Scientist: The target is a DUF2283 domain-containing protein from Corynebacterium.

Target sequence: MNTQETKPFDIETAYIKVNNNYVEYSVAINENVIAELDDEDTLVGVKLLSVKEIPSFEEIESHVDINWDDEETLERGLWRVGFCIRLQKAVALAKEINNSPPPNNAGEDFVNIIHV

Starting minibinder: SDDDDSKFRLVARKTKKAVIVDMRAQHARLGDVLLARFRLEKSNDLEIRTFEPDDNGDPVLVGREFYNLN

Predicted structure:
Amino acid sequence: MNTQETKPFDIETAYIKVNNNYVEYSVAINENVIAELDDEDTLVGVKLLSVKEIPSFEEIESHVDINWDDEETLERGLWRVGFCIRLQKAVALAKEINNSPPPNNAGEDFVNIIHV
Amino acid sequence: SDDDDSKFRLVARKTKKAVIVDMRAQHARLGDVLLARFRLEKSNDLEIRTFEPDDNGDPVLVGREFYNLN
Repeated sequence: MNTQETKPFDIETAYIKVNNNYVEYSVAINENVIAELDDEDTLVGVKLLSVKEIPSFEEIESHVDINWDDEETLERGLWRVGFCIRLQKAVALAKEINNSPPPNNAGEDFVNIIHV
Repeated sequence: SDDDDSKFRLVARKTKKAVIVDMRAQHARLGDVLLARFRLEKSNDLEIRTFEPDDNGDPVLVGREFYNLN
């Protein structure tokens, strides 16, 4: 796919499509999460207005019906958005270290561990 | 609590030419696996390598992308 200039570590919103059904209407699960539903009242897709707040699968399932065939697709989509957030954190860390003054002691093979 | 329950961790090091950041995760069956490696040079040229573990947990390169952050 030809990319727009949006890097995976710069995304701010997301859409997770779980099937190709016609979107009949939308409901807000919360202030960040909008579910799109078909004419059988089952999930077609999920809009995230901010990727900073990713709902769990269980939170979505508790508000809308999801075809069992689509559950894996939704789980994979949620995981992918989370991975993009981790990419953002990794790039931010790399920039911070790259812009820091060189260390006096070694200048190389210096290790930091950060849990995210 | 302590941060040992995280599924993701970043391990960074600085070399003479670049900052290297590895993204690792704890896989239930395969143990500690490498998911991505970031290489950022002083020129702000960034390389992102992405990996998937094979059946032995060894990293298999599945993508390489290049960006300039200037």

Colleague: Every structure and every effect on binding here is a computational prediction, not a measurement.

Scientist: Is K14I/L40Q/L69G predicted to enhance affinity, reduce it or leave it unchanged?

Colleague: To reduce it greatly. In the starting binder, Lys14 hydrogen-bonds to target Ile97's backbone, Leu40 rests against target Ala94, Lys95 and Asn98, and Leu69 meets target Phe9 and Lys95. The variant cannot be placed reliably, perhaps because both leucines' hydrophobic packing is gone.

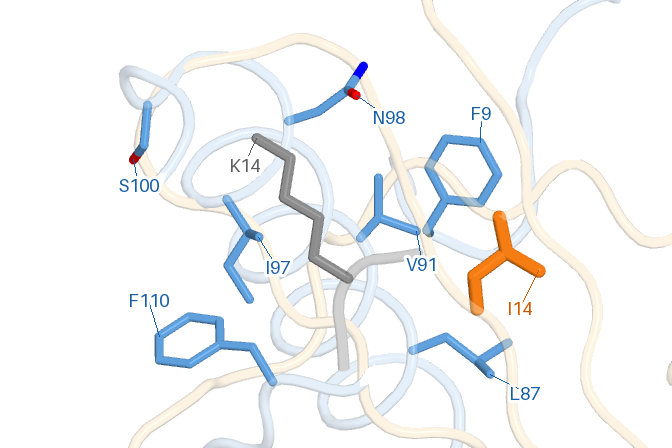
K14I overlaid on the earlier pose, with the old side chain gray, the new one orange and target residues, including Ile97 and Phe110, blue. Dashes in these pictures mark polar contacts in a single prediction; the text counts only contacts that most of the models share.

Scientist: Is D2P/D5F a gain, a loss or neutral for binding?

Colleague: A predicted gain, and it becomes the running best. Neither binder aspartate holds a steady contact, whereas Pro2 lies against target Arg76 and Trp79, and Phe5 grazes that tryptophan. Nonpolar rings probably suit this helical patch better than carboxylates do.

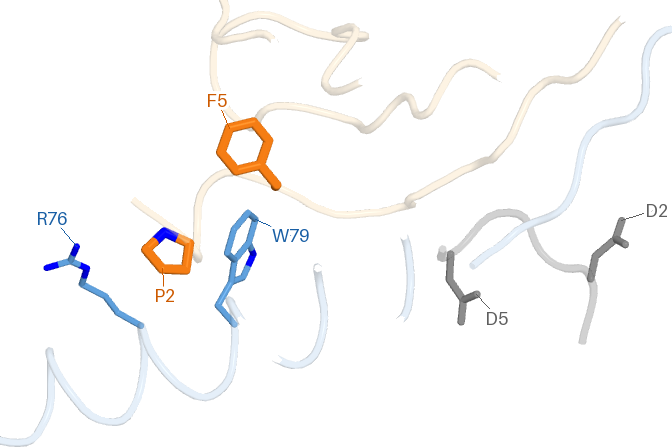
D2P/D5F beside target Arg76 and Trp79, with the old binder overlaid on the new pose.

Scientist: Weaker or stronger with F8D/L10Y/M23D?

Colleague: Much weaker in the prediction, with no dependable pose. Beforehand, binder Phe8 meets target Trp79, Arg86 and Val116, Leu10 nestles by target Ala90 and Leu93, and Met23 covers target Phe83, Arg86 and Leu87. Burying aspartates is likely costly, and tyrosine may crowd the leucine's space.

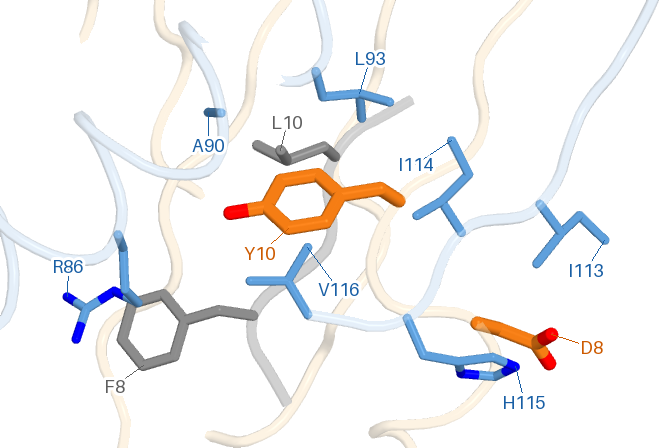
L10Y and F8D near target Arg86, Ala90, Leu93 and Val116.

Scientist: How would you classify K14S/V19K?

Colleague: As sharply reducing predicted affinity. Binder Lys14 and Val19 both lean on target Ile97, and the valine also meets target Ala94 and Asn98. No convincing complex emerges afterward. Serine may be too short, or lysine too long and charged for the valine's site.

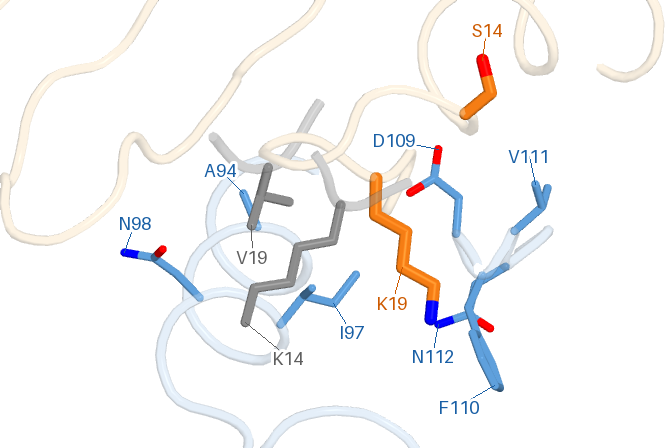
V19K and K14S overlaid on the earlier pose, near target Ala94, Ile97 and Asn98.

Scientist: Gain, loss or neutral for R13K?

Colleague: Neutral for predicted binding, so it is not kept. Binder Arg13 only brushes target Phe110, and lysine brushes Phe110 and Val111. The edit preserves the charge at a seemingly peripheral position.

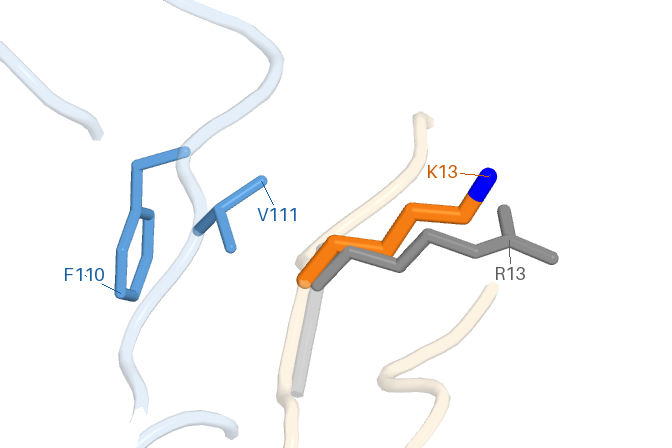
R13K beside target Phe110 and Val111.

Scientist: Is the binder with R9T/V11R weaker or stronger?

Colleague: Neither, as modelled, and the running best stands. Binder Thr9 keeps the arginine's contact with target His115 but loses Ile113. Binder Arg11 keeps the valine's contact with target Ile113 and adds Val111. These strand positions appear tolerant.

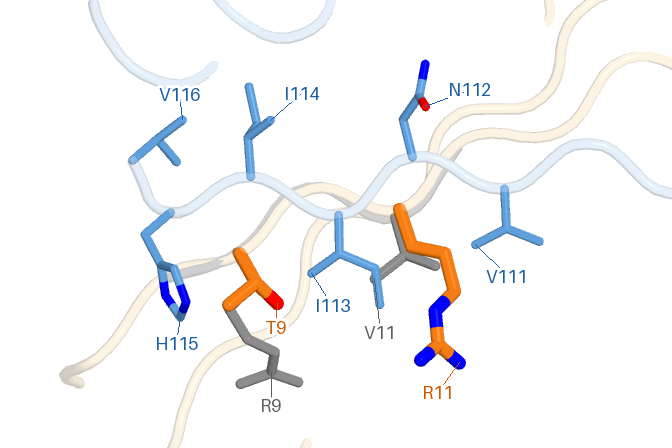
R9T/V11R along target Val111, Ile113 and His115.

Scientist: What does L10S/V19F/M23V do to affinity?

Colleague: It is predicted to lower it steeply. Binder Leu10, Val19 and Met23 normally line the helical target surface from Phe83 to Asn98, and the variant has no trustworthy placement. Serine and valine may leave gaps while phenylalanine overfills its site.

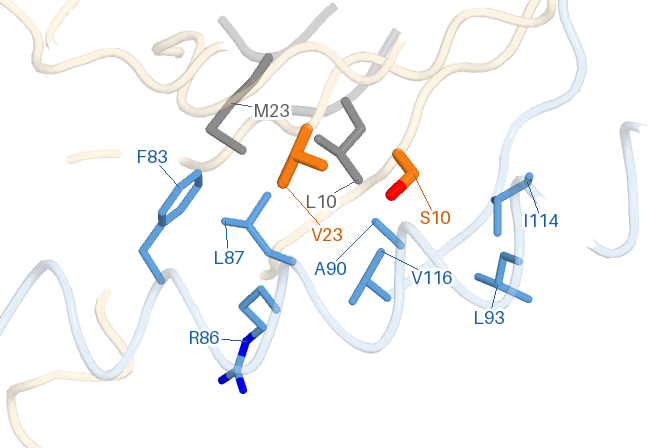
L10S and M23V near target Phe83, Leu87, Ala90 and Leu93.

Scientist: Which label fits M23Q/L35F/I48V?

Colleague: A large predicted loss, with the binding pose unresolved. In the running best, Met23 and Leu35 share target Phe83, while Ile48 touches target Phe9. Polar glutamine may suit that greasy surface poorly, but the edits cannot be separated.

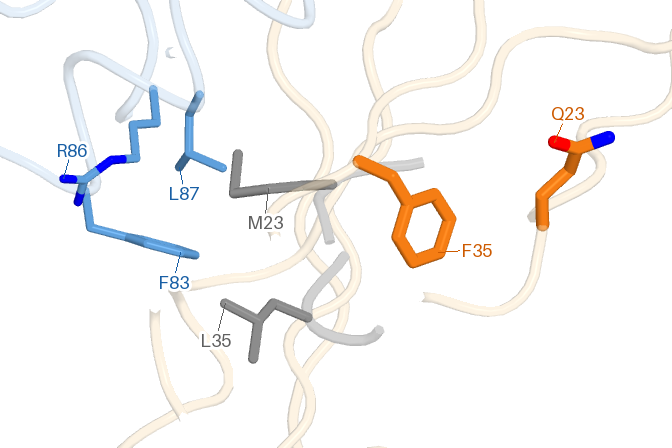
M23Q and L35F overlaid on the earlier pose, by target Phe83, Arg86 and Leu87.

Scientist: Weaker or stronger with R9M/F38N/I48V?

Colleague: Far weaker, computationally, and again without a credible pose. Binder Arg9 had met target Ile113 and His115, Ile48 target Phe9, and Phe38 target Leu87, Ala90 and Val91. Asparagine facing that last, nonpolar patch is one plausible cause.

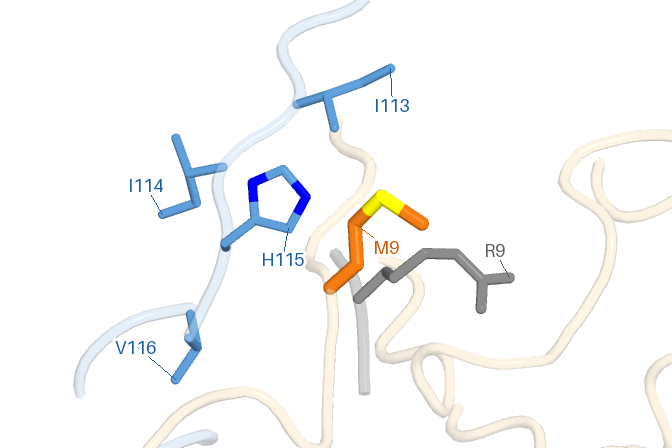
R9M beside target Ile113 and His115.

Scientist: Is F38V affinity-enhancing, affinity-reducing or neutral?

Colleague: Enhancing, by prediction, and it joins the running best. Binder Val38 keeps target Val91 but gives up Leu87 and Ala90. Elsewhere, binder Pro2, Phe5 and Val21 settle against target Glu75, Trp79 and Leu93, respectively. A smaller side chain that is still hydrophobic may let the whole binder seat better.

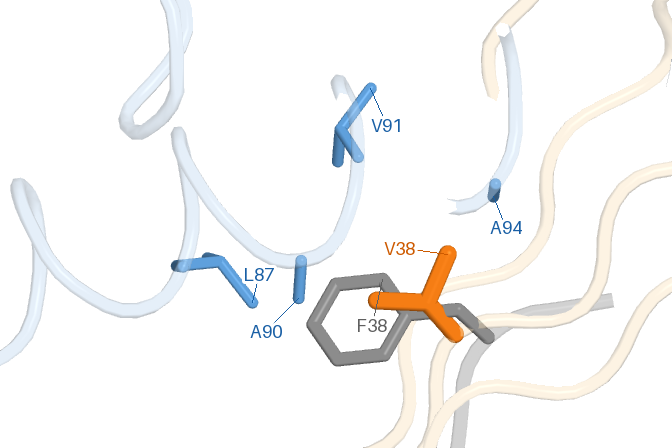
F38V facing target Leu87, Ala90 and Val91.

Scientist: How would you label D3R/F5Y/I48L?

Colleague: A gain in computed binding, and all three edits carry forward. Binder Asp3 sat near the like-charged target Glu75, whereas Arg3 forms salt bridges with target Glu58 and Glu75. Binder Tyr5 stays on target Trp79, and Leu48 keeps target Leu87 while losing Phe9. Turning repulsion into attraction is a plausible explanation, though no design isolates it.

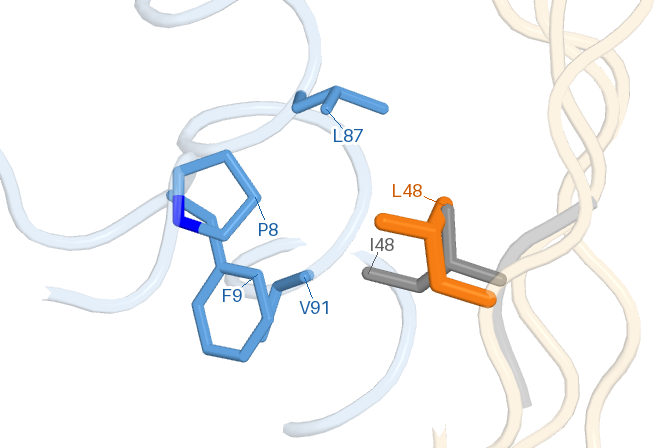
I48L near target Phe9, Leu87 and Val91.

Scientist: Does L40F make binding weaker or stronger?

Colleague: Neither is predicted, so leucine stays. Binder Phe40 covers the same target Ala94, Lys95 and Asn98, although binder Glu41 loses its backbone hydrogen bond to that asparagine. There seems to be room for a ring, with no net benefit.

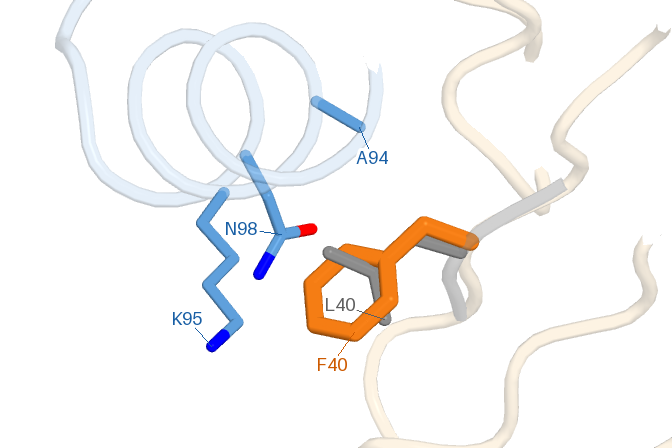
L40F against target Ala94, Lys95 and Asn98.

Scientist: How do you classify M23W/L35F/L46M?

Colleague: As strongly affinity-reducing in the prediction. Binder Trp23 retains target Phe83 and Arg86 but loses Leu87. Binder Phe35 still meets target Trp79, and Met46 target Phe9 and Val91. Added bulk may shift the binder, since its Pro2 also slips off target Glu75 and Arg76.

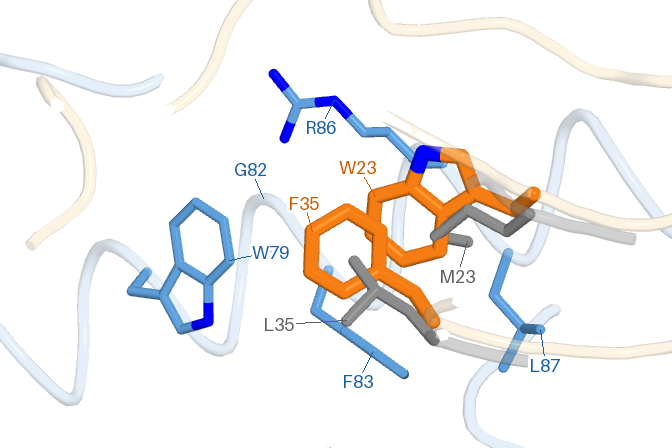
M23W and L35F near target Trp79, Phe83, Arg86 and Leu87.

Scientist: Gain, loss or neutral for F8P/V11E/K14R?

Colleague: Neutral, as computed, and none is kept. Binder Pro8 loses target Trp79 but preserves the backbone hydrogen bond to Val116, and Glu11 remains on target Ile113. Where binder Lys14 simply rested on target Ile97, arginine hydrogen-bonds to the target backbone at Ile97, Ser100 and Pro101. The gains and losses may cancel.

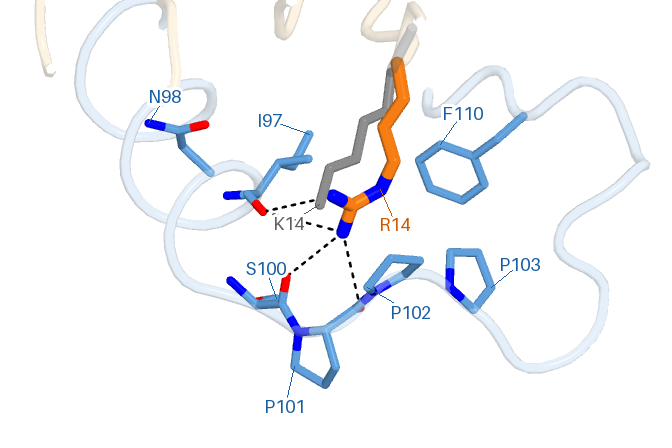
K14R beside target Ile97, Ser100, Pro101, Pro102 and Pro103.

Scientist: Weaker or stronger with L46V?

Colleague: Neither, in the prediction, so the running best is unchanged. Binder Leu46 reaches target Phe9 and Val91, while the shorter valine makes no lasting contact. That packing appears dispensable.

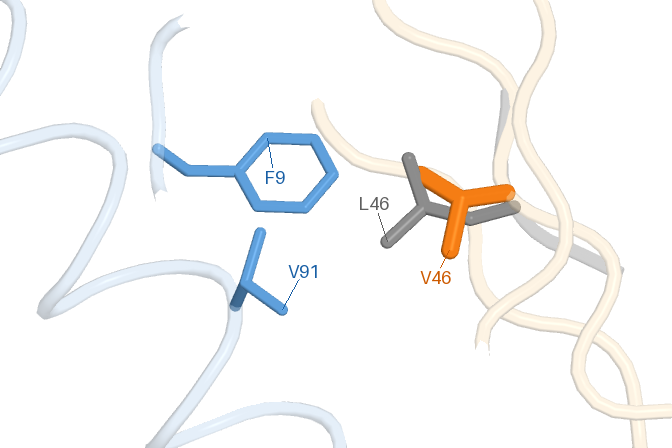
L46V near target Phe9 and Val91.

Scientist: Does V11I/L40A enhance affinity, reduce it or neither?

Colleague: It is expected to reduce it severely, and the pose becomes uncertain. Binder Val11 had touched target Ile113, and Leu40 target Ala94, Lys95 and Asn98. Since position 11 accepts quite different residues in other designs, shrinking the leucine is the likelier cause.

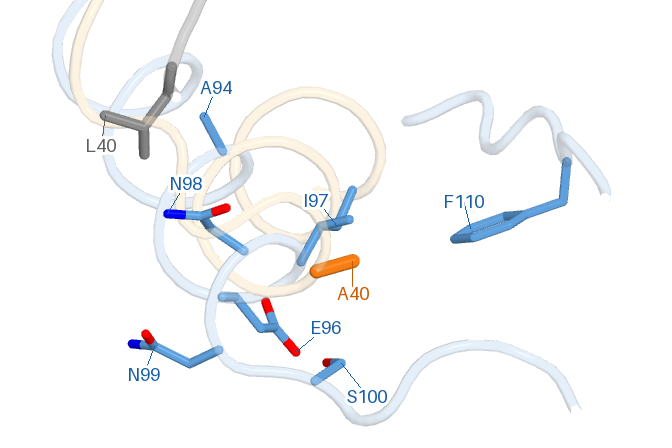
L40A overlaid on the earlier pose, near target Ala94, Ile97 and Asn98.

Scientist: What label does M23V/T50I get?

Colleague: A predicted loss. Binder Ile50 adds target Leu87 to the threonine's contact with Phe83, but binder Val23 only skims target Phe83, Leu87 and Ala90. Valine probably lacks the reach that lets methionine lie firmly on this helix.

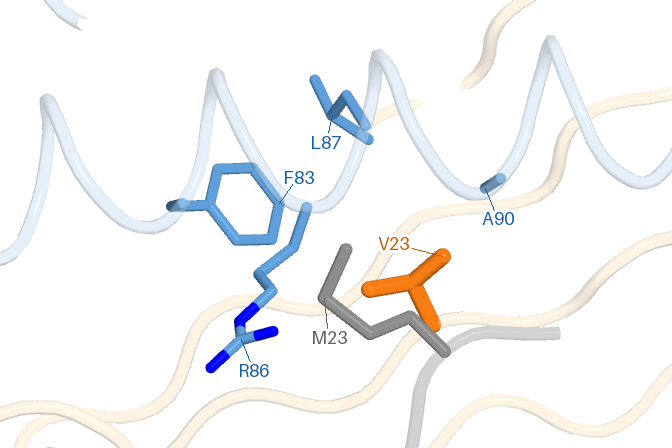
M23V facing target Phe83, Arg86, Leu87 and Ala90.

Scientist: Is the design with P2M/A12I/L40Q weaker or stronger?

Colleague: Much weaker, as modelled. Binder Ile12 extends the alanine's packing from target Leu93 to Ile97 and Ile114. However, binder Met2 hardly reaches the proline's partners, target Glu75 and Trp79, and Gln40 only grazes the leucine's patch around target Ala94. Those losses may outweigh the added packing.

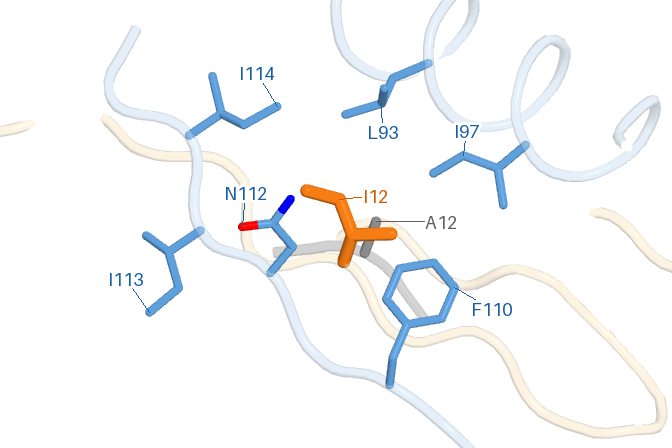
A12I among target Leu93, Ile97, Asn112 and Ile114.

Scientist: How would you classify V38F/K42T?

Colleague: As reducing predicted affinity. Binder residue 42 scarcely meets target Asn98 either way. Binder Phe38 adds target Phe9, Leu87 and Ala90 to Val91, yet binder Ala36 leaves target Phe83 and Glu41 loses its hydrogen bond to target Asn98. This agrees with F38V alone: the ring touches more but seems to disturb the surrounding fit.

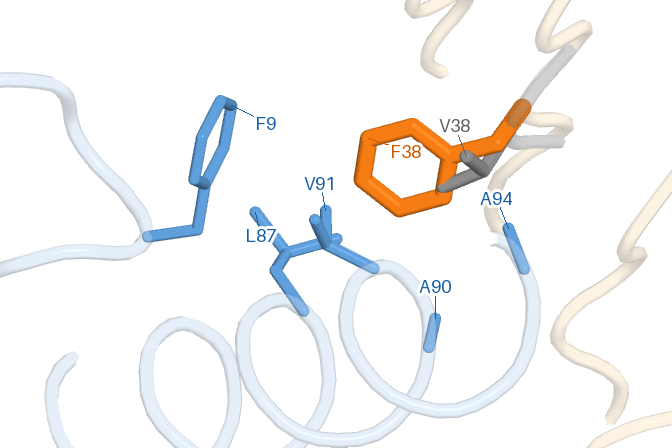
V38F near target Phe9, Leu87, Ala90 and Val91.

Scientist: Which design ranks best overall?

Colleague: The one carrying D2P/D3R/D5Y/F38V/I48L. It is predicted to bind far better than the start, with a confidently modelled interface.

Its sequence: SPRDYSKFRLVARKTKKAVIVDMRAQHARLGDVLLARVRLEKSNDLELRTFEPDDNGDPVLVGREFYNLN

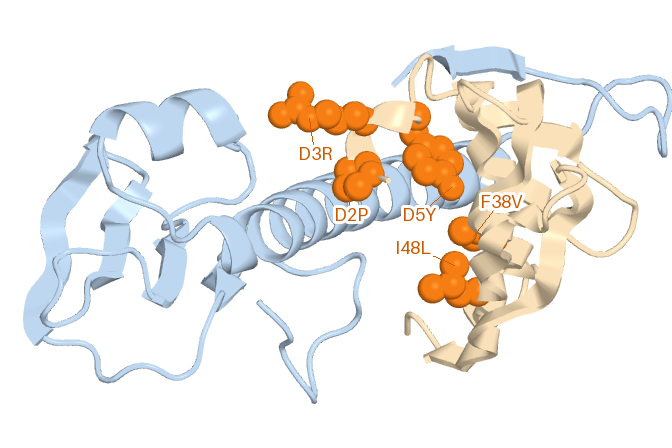
The final complex, with the target pale blue, the binder pale orange and side chains that differ from the start as orange spheres.

Scientist: What does this target want from a binder?

Colleague: The predictions favor a sheet that pairs with the target's end strand and lays a hydrophobic face on its helical surface. Binder residues 8, 10 and 12 make backbone hydrogen bonds with target Val116, Ile114 and Asn112. Binder Leu10, Val19, Met23 and Leu40 appear to carry the packing, though that evidence comes from combined edits. Position 23 seems to need a long, flexible nonpolar side chain, 40 a sizeable one such as leucine or phenylalanine, and 38 a compact valine against target Val91.

Near the binder's N-terminus, the predictions favor proline at 2 and an aromatic at 5 against target Trp79, with arginine at 3 facing target Glu58 and Glu75. Binder positions 9, 11, 13 and 46 look forgiving. Avoid an acid beside those glutamates, polar or undersized replacements in the central hydrophobic face, and bulky rings at 23 or 38.